# Shaping a nanobody against a Chitinophagaceae lipocalin

The starting design is a 114-residue nanobody that lies across the strands of its target, a lipocalin family protein from Chitinophagaceae, using all three CDR loops and part of its framework. All structures and binding effects here are computed, not measured, and may be mistaken.

Target sequence: MKKMILSMVAFAALVYSCSKDDDKDSTNELIVGKWSMESQYRNVVTNNVGKRDTTKFPAGIQTWEFTSNGKAYIYVMTAGGAARDTGDYSISGSNVIIKQKALADTFKLVTISSSSLQAYKKLISSSTKYTEYWFNYKKQ

Starting nanobody: QVQLVETGGGLVQPGGSLRLSCTASGFTVNDYFMTWYRQAPGKQRELVAVIAPGSDATNYTDSVRGRFTISRDNTKNMVYLQMNSLKPEDTAVYYCNVLRAFSWGQGTQVTVSS

Folding the sequences together gives this model.
Amino acid sequence: MKKMILSMVAFAALVYSCSKDDDKDSTNELIVGKWSMESQYRNVVTNNVGKRDTTKFPAGIQTWEFTSNGKAYIYVMTAGGAARDTGDYSISGSNVIIKQKALADTFKLVTISSSSLQAYKKLISSSTKYTEYWFNYKKQ
Amino acid sequence: QVQLVETGGGLVQPGGSLRLSCTASGFTVNDYFMTWYRQAPGKQRELVAVIAPGSDATNYTDSVRGRFTISRDNTKNMVYLQMNSLKPEDTAVYYCNVLRAFSWGQGTQVTVSS
């Protein structure tokens, strides 16, 4: 019953131990740039039983850009070229907080390197149900 | 609280049409990129369509380009997916989302079968 949860925890712990999440200066430097969303893993846990799926994203369609002055841009390729929207971000420990108009979200940085980034979010539905997301990005 | 509820799915014959609706609450749909995704049985969820905030700029996955149209009704805070010339390959659960790709709802089933 707990195999899916233990697998995901072990995966996250392994990836987490390979990053320097506590080095805020390194994270602040590494995150700057453009990141293409490649995939998302979702794990829906009900009564300690997980069901996983994967969402794949076309390369170059959906891009996040984090700037050195705290801006977060979202680019989506359209027929007329890239359309852009604007937000702000900040880093607090291993968390990235992104504000875009009225919406704000916090993601945990599981790993970040010069070429890839994995973020995590957990949404709790009830005492017996929660959903975990991993977001996998590649540096452009 | 952000909520997105998909409706309008059903059983349709090949060549038919359906319009899916996405009712949003907790945010203004015109302020964000809004998307439709779909997931066929045993397949990964894939992007279908996206519409940019404050404009009619859109994009589509190649398999639906020219057949599907994403749009908004800002007075009702809704997003639509008009699906024409439907094919059996379009059979899937369809999901709308704000472009953050998290917190998926239940979706709406589209079945294209003769």
């Amino acid at each position: 019953m707990k195999k899916m949860i233990l697998s995901m925890v072990a995966f996250a712990a392994l990836v987490y131990s390979c990053s320097k999440d506590d080095d805020k200066d390194s994270t602040n430097e590494l995150i700057v740039g453009k990141w293409s969303m490649e995939s998302q893993y979702r794990n829906v846990v009900t009564n300690n039983v997980g069901k996983r799926d994967t969402t794949k994203f076309p390369a170059g369609i959906q891009t996040w850009e984090f700037t050195s002055n705290g801006k977060a841009y979202i680019y989506v390729m359209t027929a007329g070229g890239a359309a852009r929207d604007t937000g702000d971000y900040s880093i607090s420990g291993s968390n990235v907080i992104i504000k875009q108009k009225a919406l704000a979200d916090t993601f945990k940085l599981v790993t970040i390197s010069s070429s890839s980034l994995q973020a995590y979010k957990k949404l709790i539905s009830s005492s017996t149900k929660y959903t975990e997301y991993w977001f996998n990005y590649k540096k452009q | 609280q952000v909520q997105l509820v998909e409706t309008g799915g059903g059983l349709v014959q090949p060549g038919g049409s359906l319009r899916l609706s996405c009712t949003a609450s907790g945010f203004t749909v015109n302020d964000y990129f809004m998307t439709w995704y779909r997931q066929a049985p045993g397949k990964q969820r894939e992007l279908v369509a996206v519409i940019a905030p404050g404009s009619d700029a859109t994009n589509y996955t190649d398999s639906v380009r020219g057949r599907f149209t994403i749009s908004r009704d800002n007075t009702k805070n809704m997003v639509y997916l008009q699906m024409n010339s439907l094919k059996p390959e379009d059979t899937a659960v369809y999901y709308c989302n704000v472009l953050r790709a998290f917190s998926w709802g239940q979706g709406t089933q589209v079945t294209v079968s003769s």

Numbering runs sequentially along each chain and follows no antibody scheme. In CDR1, binder Y32 rests against target Q100, K101 and L103, while binder F33 covers target I74, V76 and A83 through D85. CDR2 meets target M77 through A79, and D85. In CDR3, binder R100 forms a salt bridge with target D105, and binder F102 sits against target Y133 and F135. Each candidate is built on the best design so far, called the reference.

## A101P

Problem: If A101P is made, would you call the result a stronger or weaker binder?

Solution: Stronger, by prediction. Binder A101 touches target F57 and makes a backbone hydrogen bond to target Q40. With proline the pose shifts, and the residue lies against target L103 and D105 instead. Proline restricts the backbone, so it may hold CDR3 in a useful shape. A101P is carried forward.

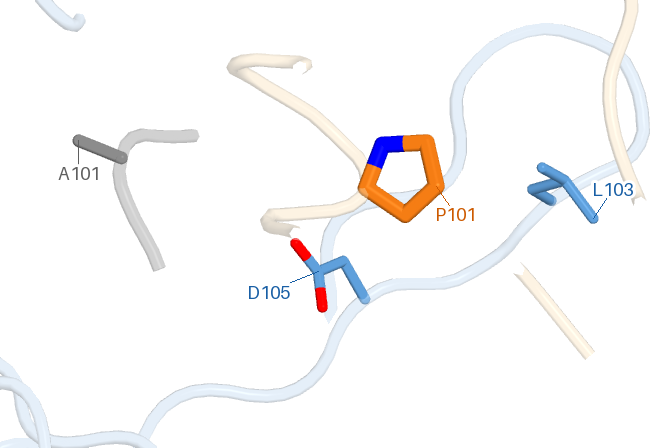
A101P beside target L103 and D105, with the old binder laid onto the new pose, the old side chain gray, the new one orange and target residues blue. These views use one predicted model apiece and draw its polar contacts as dashes; the text counts only contacts that most of the models share.

## L99Q

Problem: Would you expect L99Q to loosen the nanobody's hold?

Solution: Yes, the predicted hold loosens. Both side chains touch target Q62, but binder F33 now loses target R84 and D85. A polar amide may suit this spot less well than leucine's hydrocarbon. The reference stays.

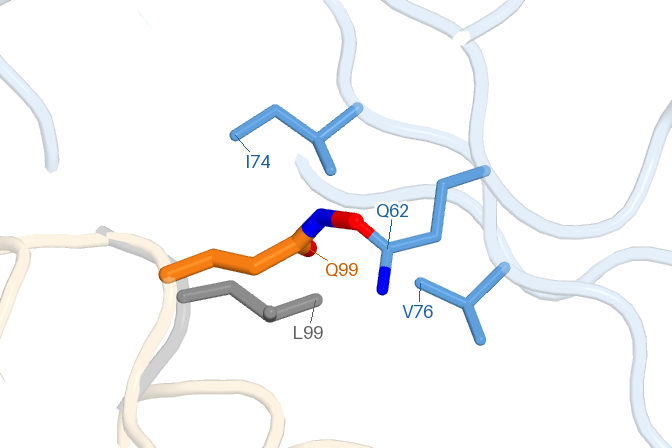
L99Q with target Q62, I74 and V76.

## F33K, P53I and L99V

Problem: Does combining F33K, P53I and L99V enhance affinity over the reference?

Solution: No, predicted affinity is greatly diminished. No reliable pose emerges, so there are no new contacts to interpret. Placing lysine's charge where binder F33 covers target I74 and V76 is a plausible cost, but the three effects cannot be separated.

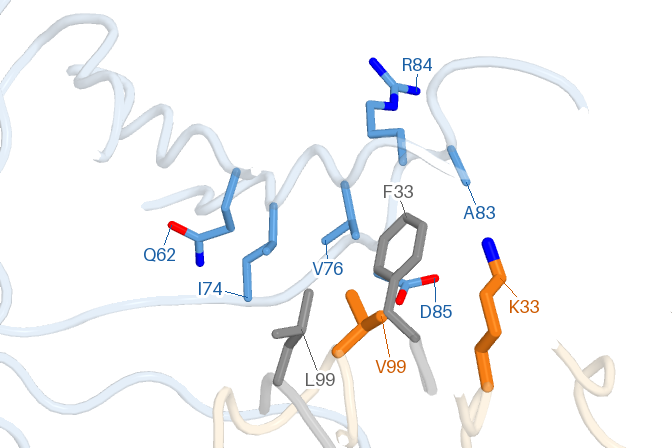
F33K and L99V with target Q62, I74, V76 and A83 through D85.

## G26L, R100P and F102N

Problem: Judge the candidate with G26L, R100P and F102N: does binding drop?

Solution: Yes, computed binding drops steeply. Binder R100 reaches target W64, I74, Q100, F107 and Y137, of which proline keeps only W64. Binder N102 merely grazes target K121, L123 and Y133, where phenylalanine fits closely, and binder L26 finds no lasting partner. The thinner CDR3 contact probably explains the loss.

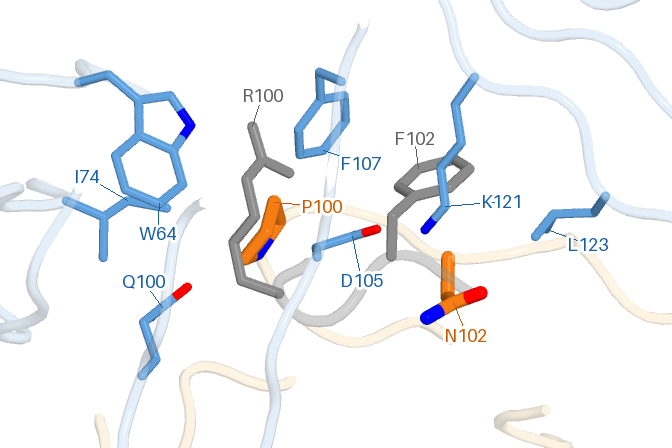
R100P and F102N among target W64, I74, Q100, K121 and L123.

## P53A and F102D

Problem: Do P53A and F102D together make a stronger or weaker binder?

Solution: Much weaker, in the model. Binder residue 53 lets go of target D85. Binder D102 gains a salt bridge to target K121, but gives up target L123 and F135 and sits near the like charge of target D105. The pose shifts, drawing binder F33 off target I74 and V76. Either mutation could be responsible.

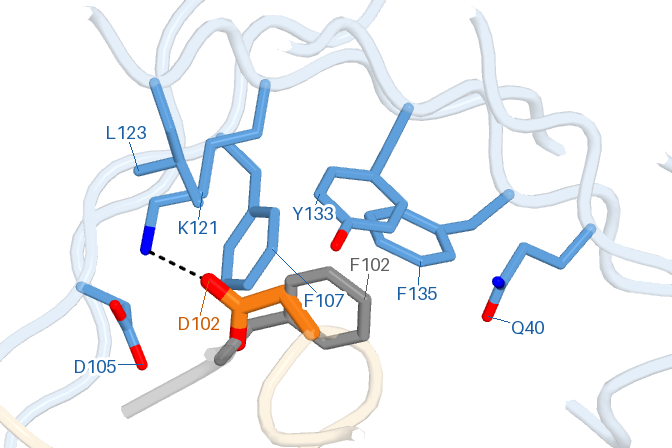
F102D with target D105, K121, L123, Y133 and F135.

## P53K

Problem: Would you expect P53K alone to loosen the hold?

Solution: Yes, the modelled hold loosens sharply. Lysine keeps proline's contact with target D85 and adds a salt bridge. Yet the pose shifts, and binder F33 again leaves target I74 and V76. Proline may support a CDR2 shape that is worth more than the charge pair.

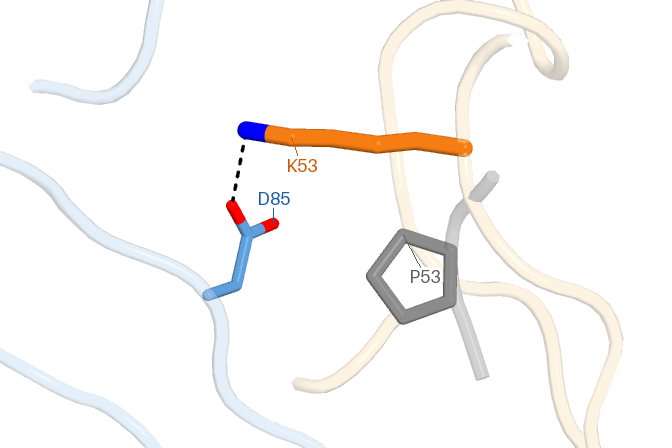
P53K beside target D85.

## D31W, Y32W and F33I

Problem: Does the candidate with D31W, Y32W and F33I show enhanced affinity?

Solution: No, computed affinity is far lower. Binder residue 31 still touches target K101, but binder W32 lacks tyrosine's hydrogen bond to the backbone of target Q100, and the smaller binder I33 misses target A83 and R84. The pose also moves. The original rings seem to fit better, though no mutation is isolated.

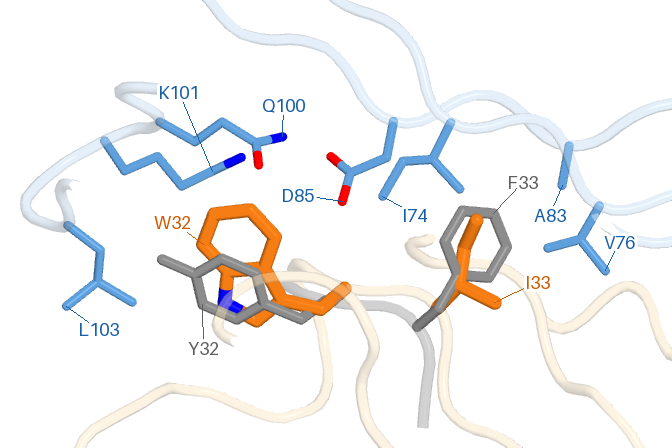
F33I and Y32W with target I74, V76, D85, Q100 and L103.

## L99Q and R100F

Problem: Judge L99Q paired with R100F: does binding drop?

Solution: No, predicted binding climbs. Binder F100 keeps arginine's contacts with target W64 and Q100 and trades the others for target I98, K99 and L103 through D105. Binder Q99 only brushes target Q62, I74 and V76. Because L99Q alone is unfavorable, the gain likely comes from phenylalanine, whose ring suits tryptophan, isoleucine and leucine as neighbors. Both mutations enter the reference.

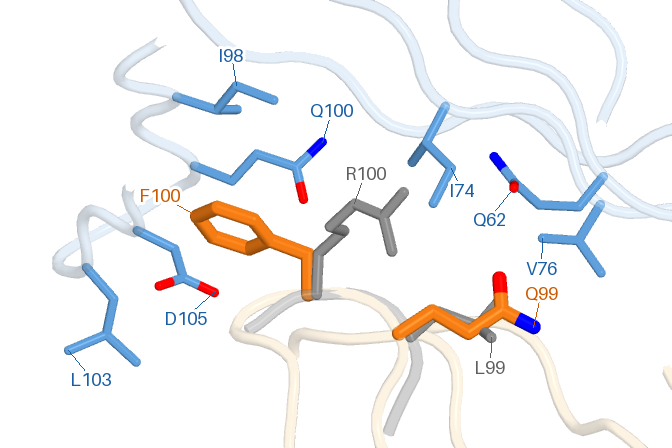
R100F and L99Q with target Q62, I98, Q100, L103 and D105.

## A52T, N97Y and Q99F

Problem: With A52T, N97Y and Q99F, is the binder stronger or weaker?

Solution: Stronger, as modelled. Where binder N97 has no stable contact, Y97 hydrogen-bonds to target Q40 and leans on target F57. Binder F99 replaces glutamine's light touch with packing against target F57, Q62 and V76, while binder T52 only skims target T78 and A83. The two rings plausibly fill unused space, though individual credit is uncertain. All three are carried forward.

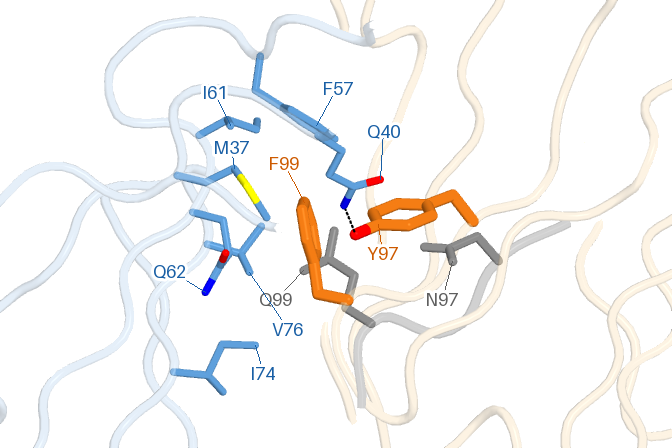
Q99F and N97Y with target Q40, F57, Q62 and V76.

## F99L and F100R

Problem: Would you expect F99L with F100R to loosen the hold?

Solution: Yes, the prediction is a far looser hold. These mutations restore the starting residues. Binder L99 leaves target F57, Q62 and V76 for W64 and I74. Binder R100 gains a salt bridge to target D85 but abandons target W64 and L103 through D105. Charge pairing apparently cannot replace the two rings' packing.

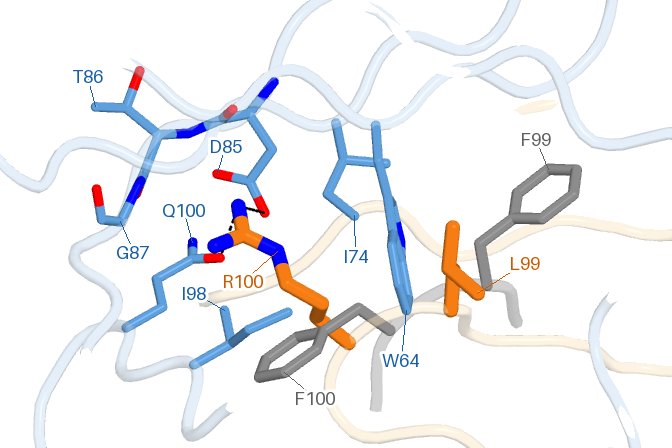
F100R and F99L with target W64, I74, D85, I98 and Q100.

## F33Y

Problem: Does F33Y enhance affinity over the reference?

Solution: No, expected affinity is diminished. The ring keeps target V76 and A83 but exchanges I74 for R84, and binder F99 loses target F57. New hydrogen bonds elsewhere do not compensate. The added hydroxyl may nudge the ring away from its nonpolar seat.

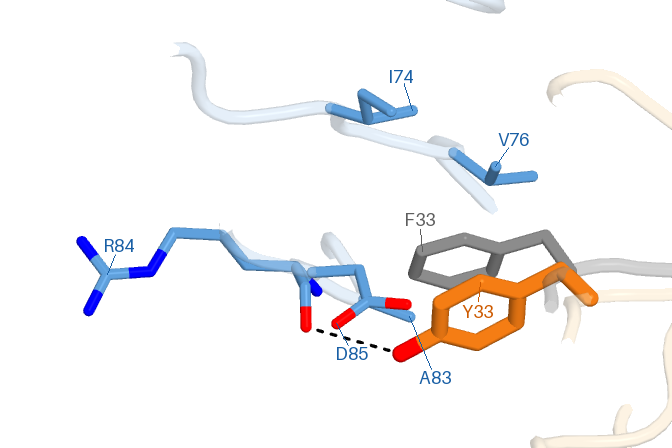
F33Y with target I74, V76, A83, R84 and D85.

## F102D

Problem: Judge F102D on its own: does binding drop?

Solution: Yes, modelled binding drops. Aspartate still touches target F107 and F135, but loses target Y133 and the backbone hydrogen bond to target D105. A carboxylate is probably costly to strip of water among aromatic rings, especially near another acid.

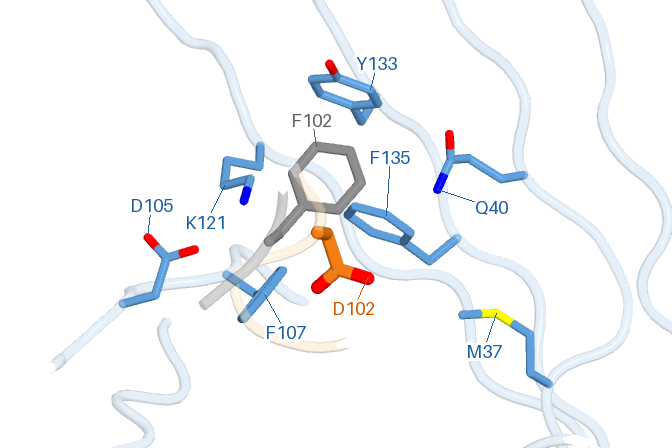
F102D with target D105, F107, Y133 and F135.

## T58S and P101G

Problem: If T58S and P101G are made, is the result stronger or weaker?

Solution: Far weaker, by prediction. Binder residue 58 loses its backbone hydrogen bond to target A79. Binder G101 gives up proline's contact with target L103 and scarcely reaches target D105. The pose shifts, taking binder F33 off target I74 and V76. A more flexible CDR3 would fit the earlier benefit of proline, but T58S may contribute.

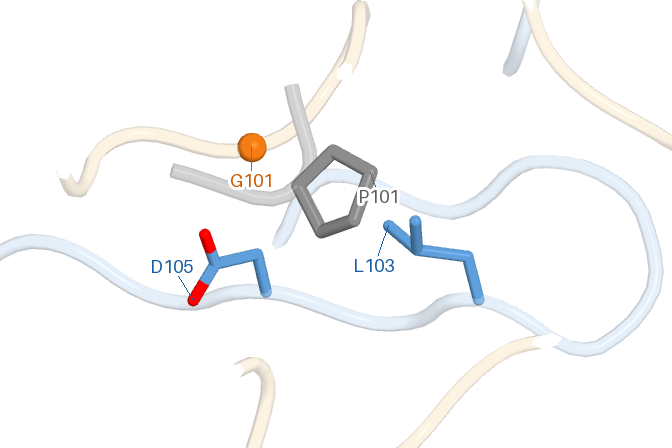
P101G beside target L103 and D105.

## F102V

Problem: Would you expect F102V to loosen the hold?

Solution: No, the computed hold is about unchanged. Valine retains target Y133 and F135, though it loses target F107 and the hydrogen bond to target D105. Binder F100 picks up target F107. Set beside F102D, this suggests that nonpolar character matters more here than a ring. The reference keeps F102.

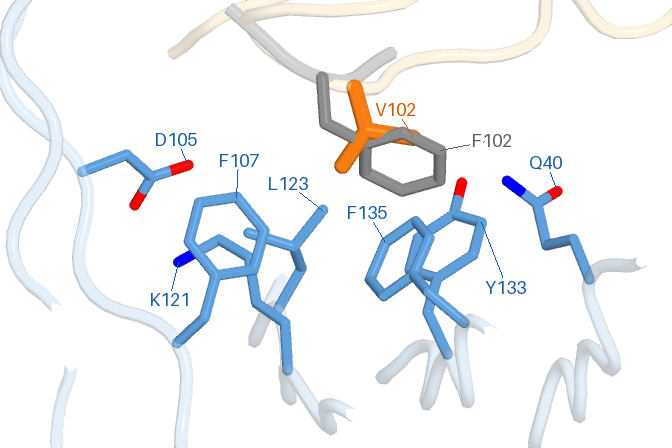
F102V with target D105, F107, Y133 and F135.

## F33I, P53K and N59S

Problem: Do F33I, P53K and N59S together enhance affinity?

Solution: No, predicted affinity is diminished. Binder K53 forms a salt bridge with target D85, and binder S59 adds a hydrogen bond to target T78. However, binder I33 misses target I74 and V76, and binder T58 loses its backbone bond to target A79. The polar gains seem too small to cover these losses.

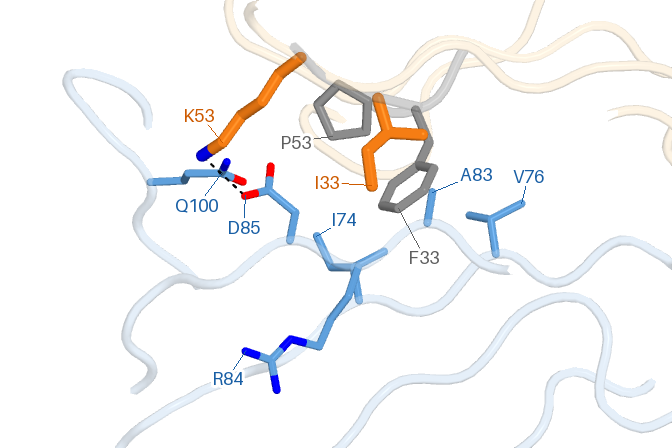
F33I and P53K with target I74, V76, A83, R84 and D85.

## A57I, F99L and F100R

Problem: Judge the candidate with A57I, F99L and F100R: does binding drop?

Solution: Yes, computed binding drops a long way. Binder I57 hardly improves on alanine's lack of contact, just grazing target T78. Binder L99 again leaves target F57, Q62 and V76, and binder R100 loses target L103 through D105. Removing both rings is again the likely cost.

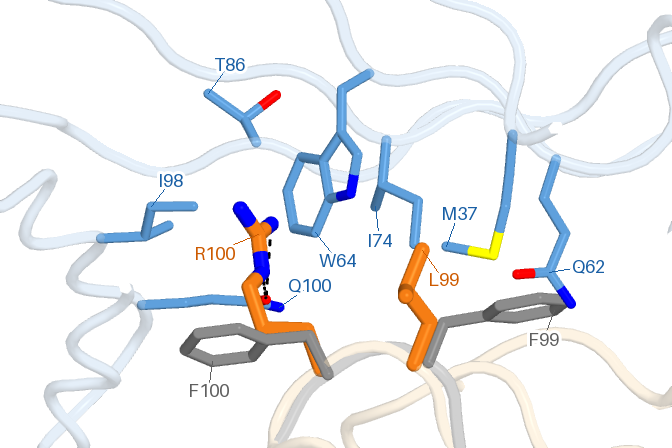
F100R and F99L with target Q62, W64, I74, I98 and Q100.

## What this target wants from a binder

The best design is the reference established by A52T, N97Y and Q99F. Relative to the start it carries A52T, N97Y, L99F, R100F and A101P, and it is predicted to bind far better, with a confidently modelled interface.

Final nanobody: QVQLVETGGGLVQPGGSLRLSCTASGFTVNDYFMTWYRQAPGKQRELVAVITPGSDATNYTDSVRGRFTISRDNTKNMVYLQMNSLKPEDTAVYYCYVFFPFSWGQGTQVTVSS

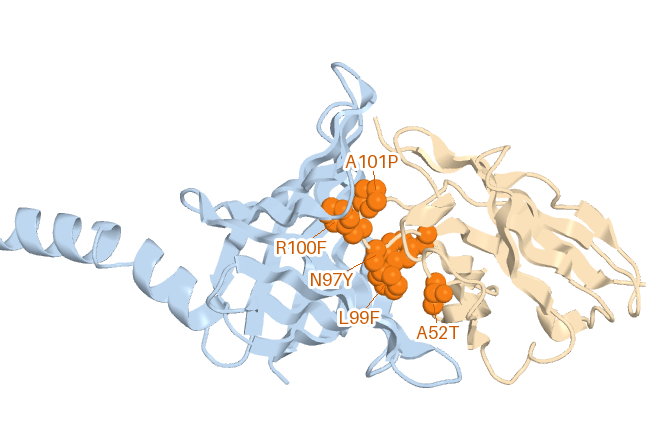
The whole final complex, with the target pale blue, the binder pale orange and side chains that differ from the start as orange spheres.

The predictions favor an aromatic CDR3: binder Y97 and F99 around target F57, and binder F100 against target W64, I98 and L103. They favor proline at binder position 101, and a nonpolar residue at 102, either phenylalanine or valine, facing target Y133 and F135.

Outside CDR3, they favor keeping binder F33 on target I74 and V76, and binder P53 beside target D85. The best design also preserves hydrogen bonds from binder Y32 and T58 to the target backbone, with framework residues Y37 and W104 resting on target F57.

They disfavor lysine at binder position 53, aspartate at 102, tyrosine at 33, and removing the rings at 99 and 100 together. Mutations that add a salt bridge while sacrificing nonpolar packing are repeatedly predicted to weaken binding.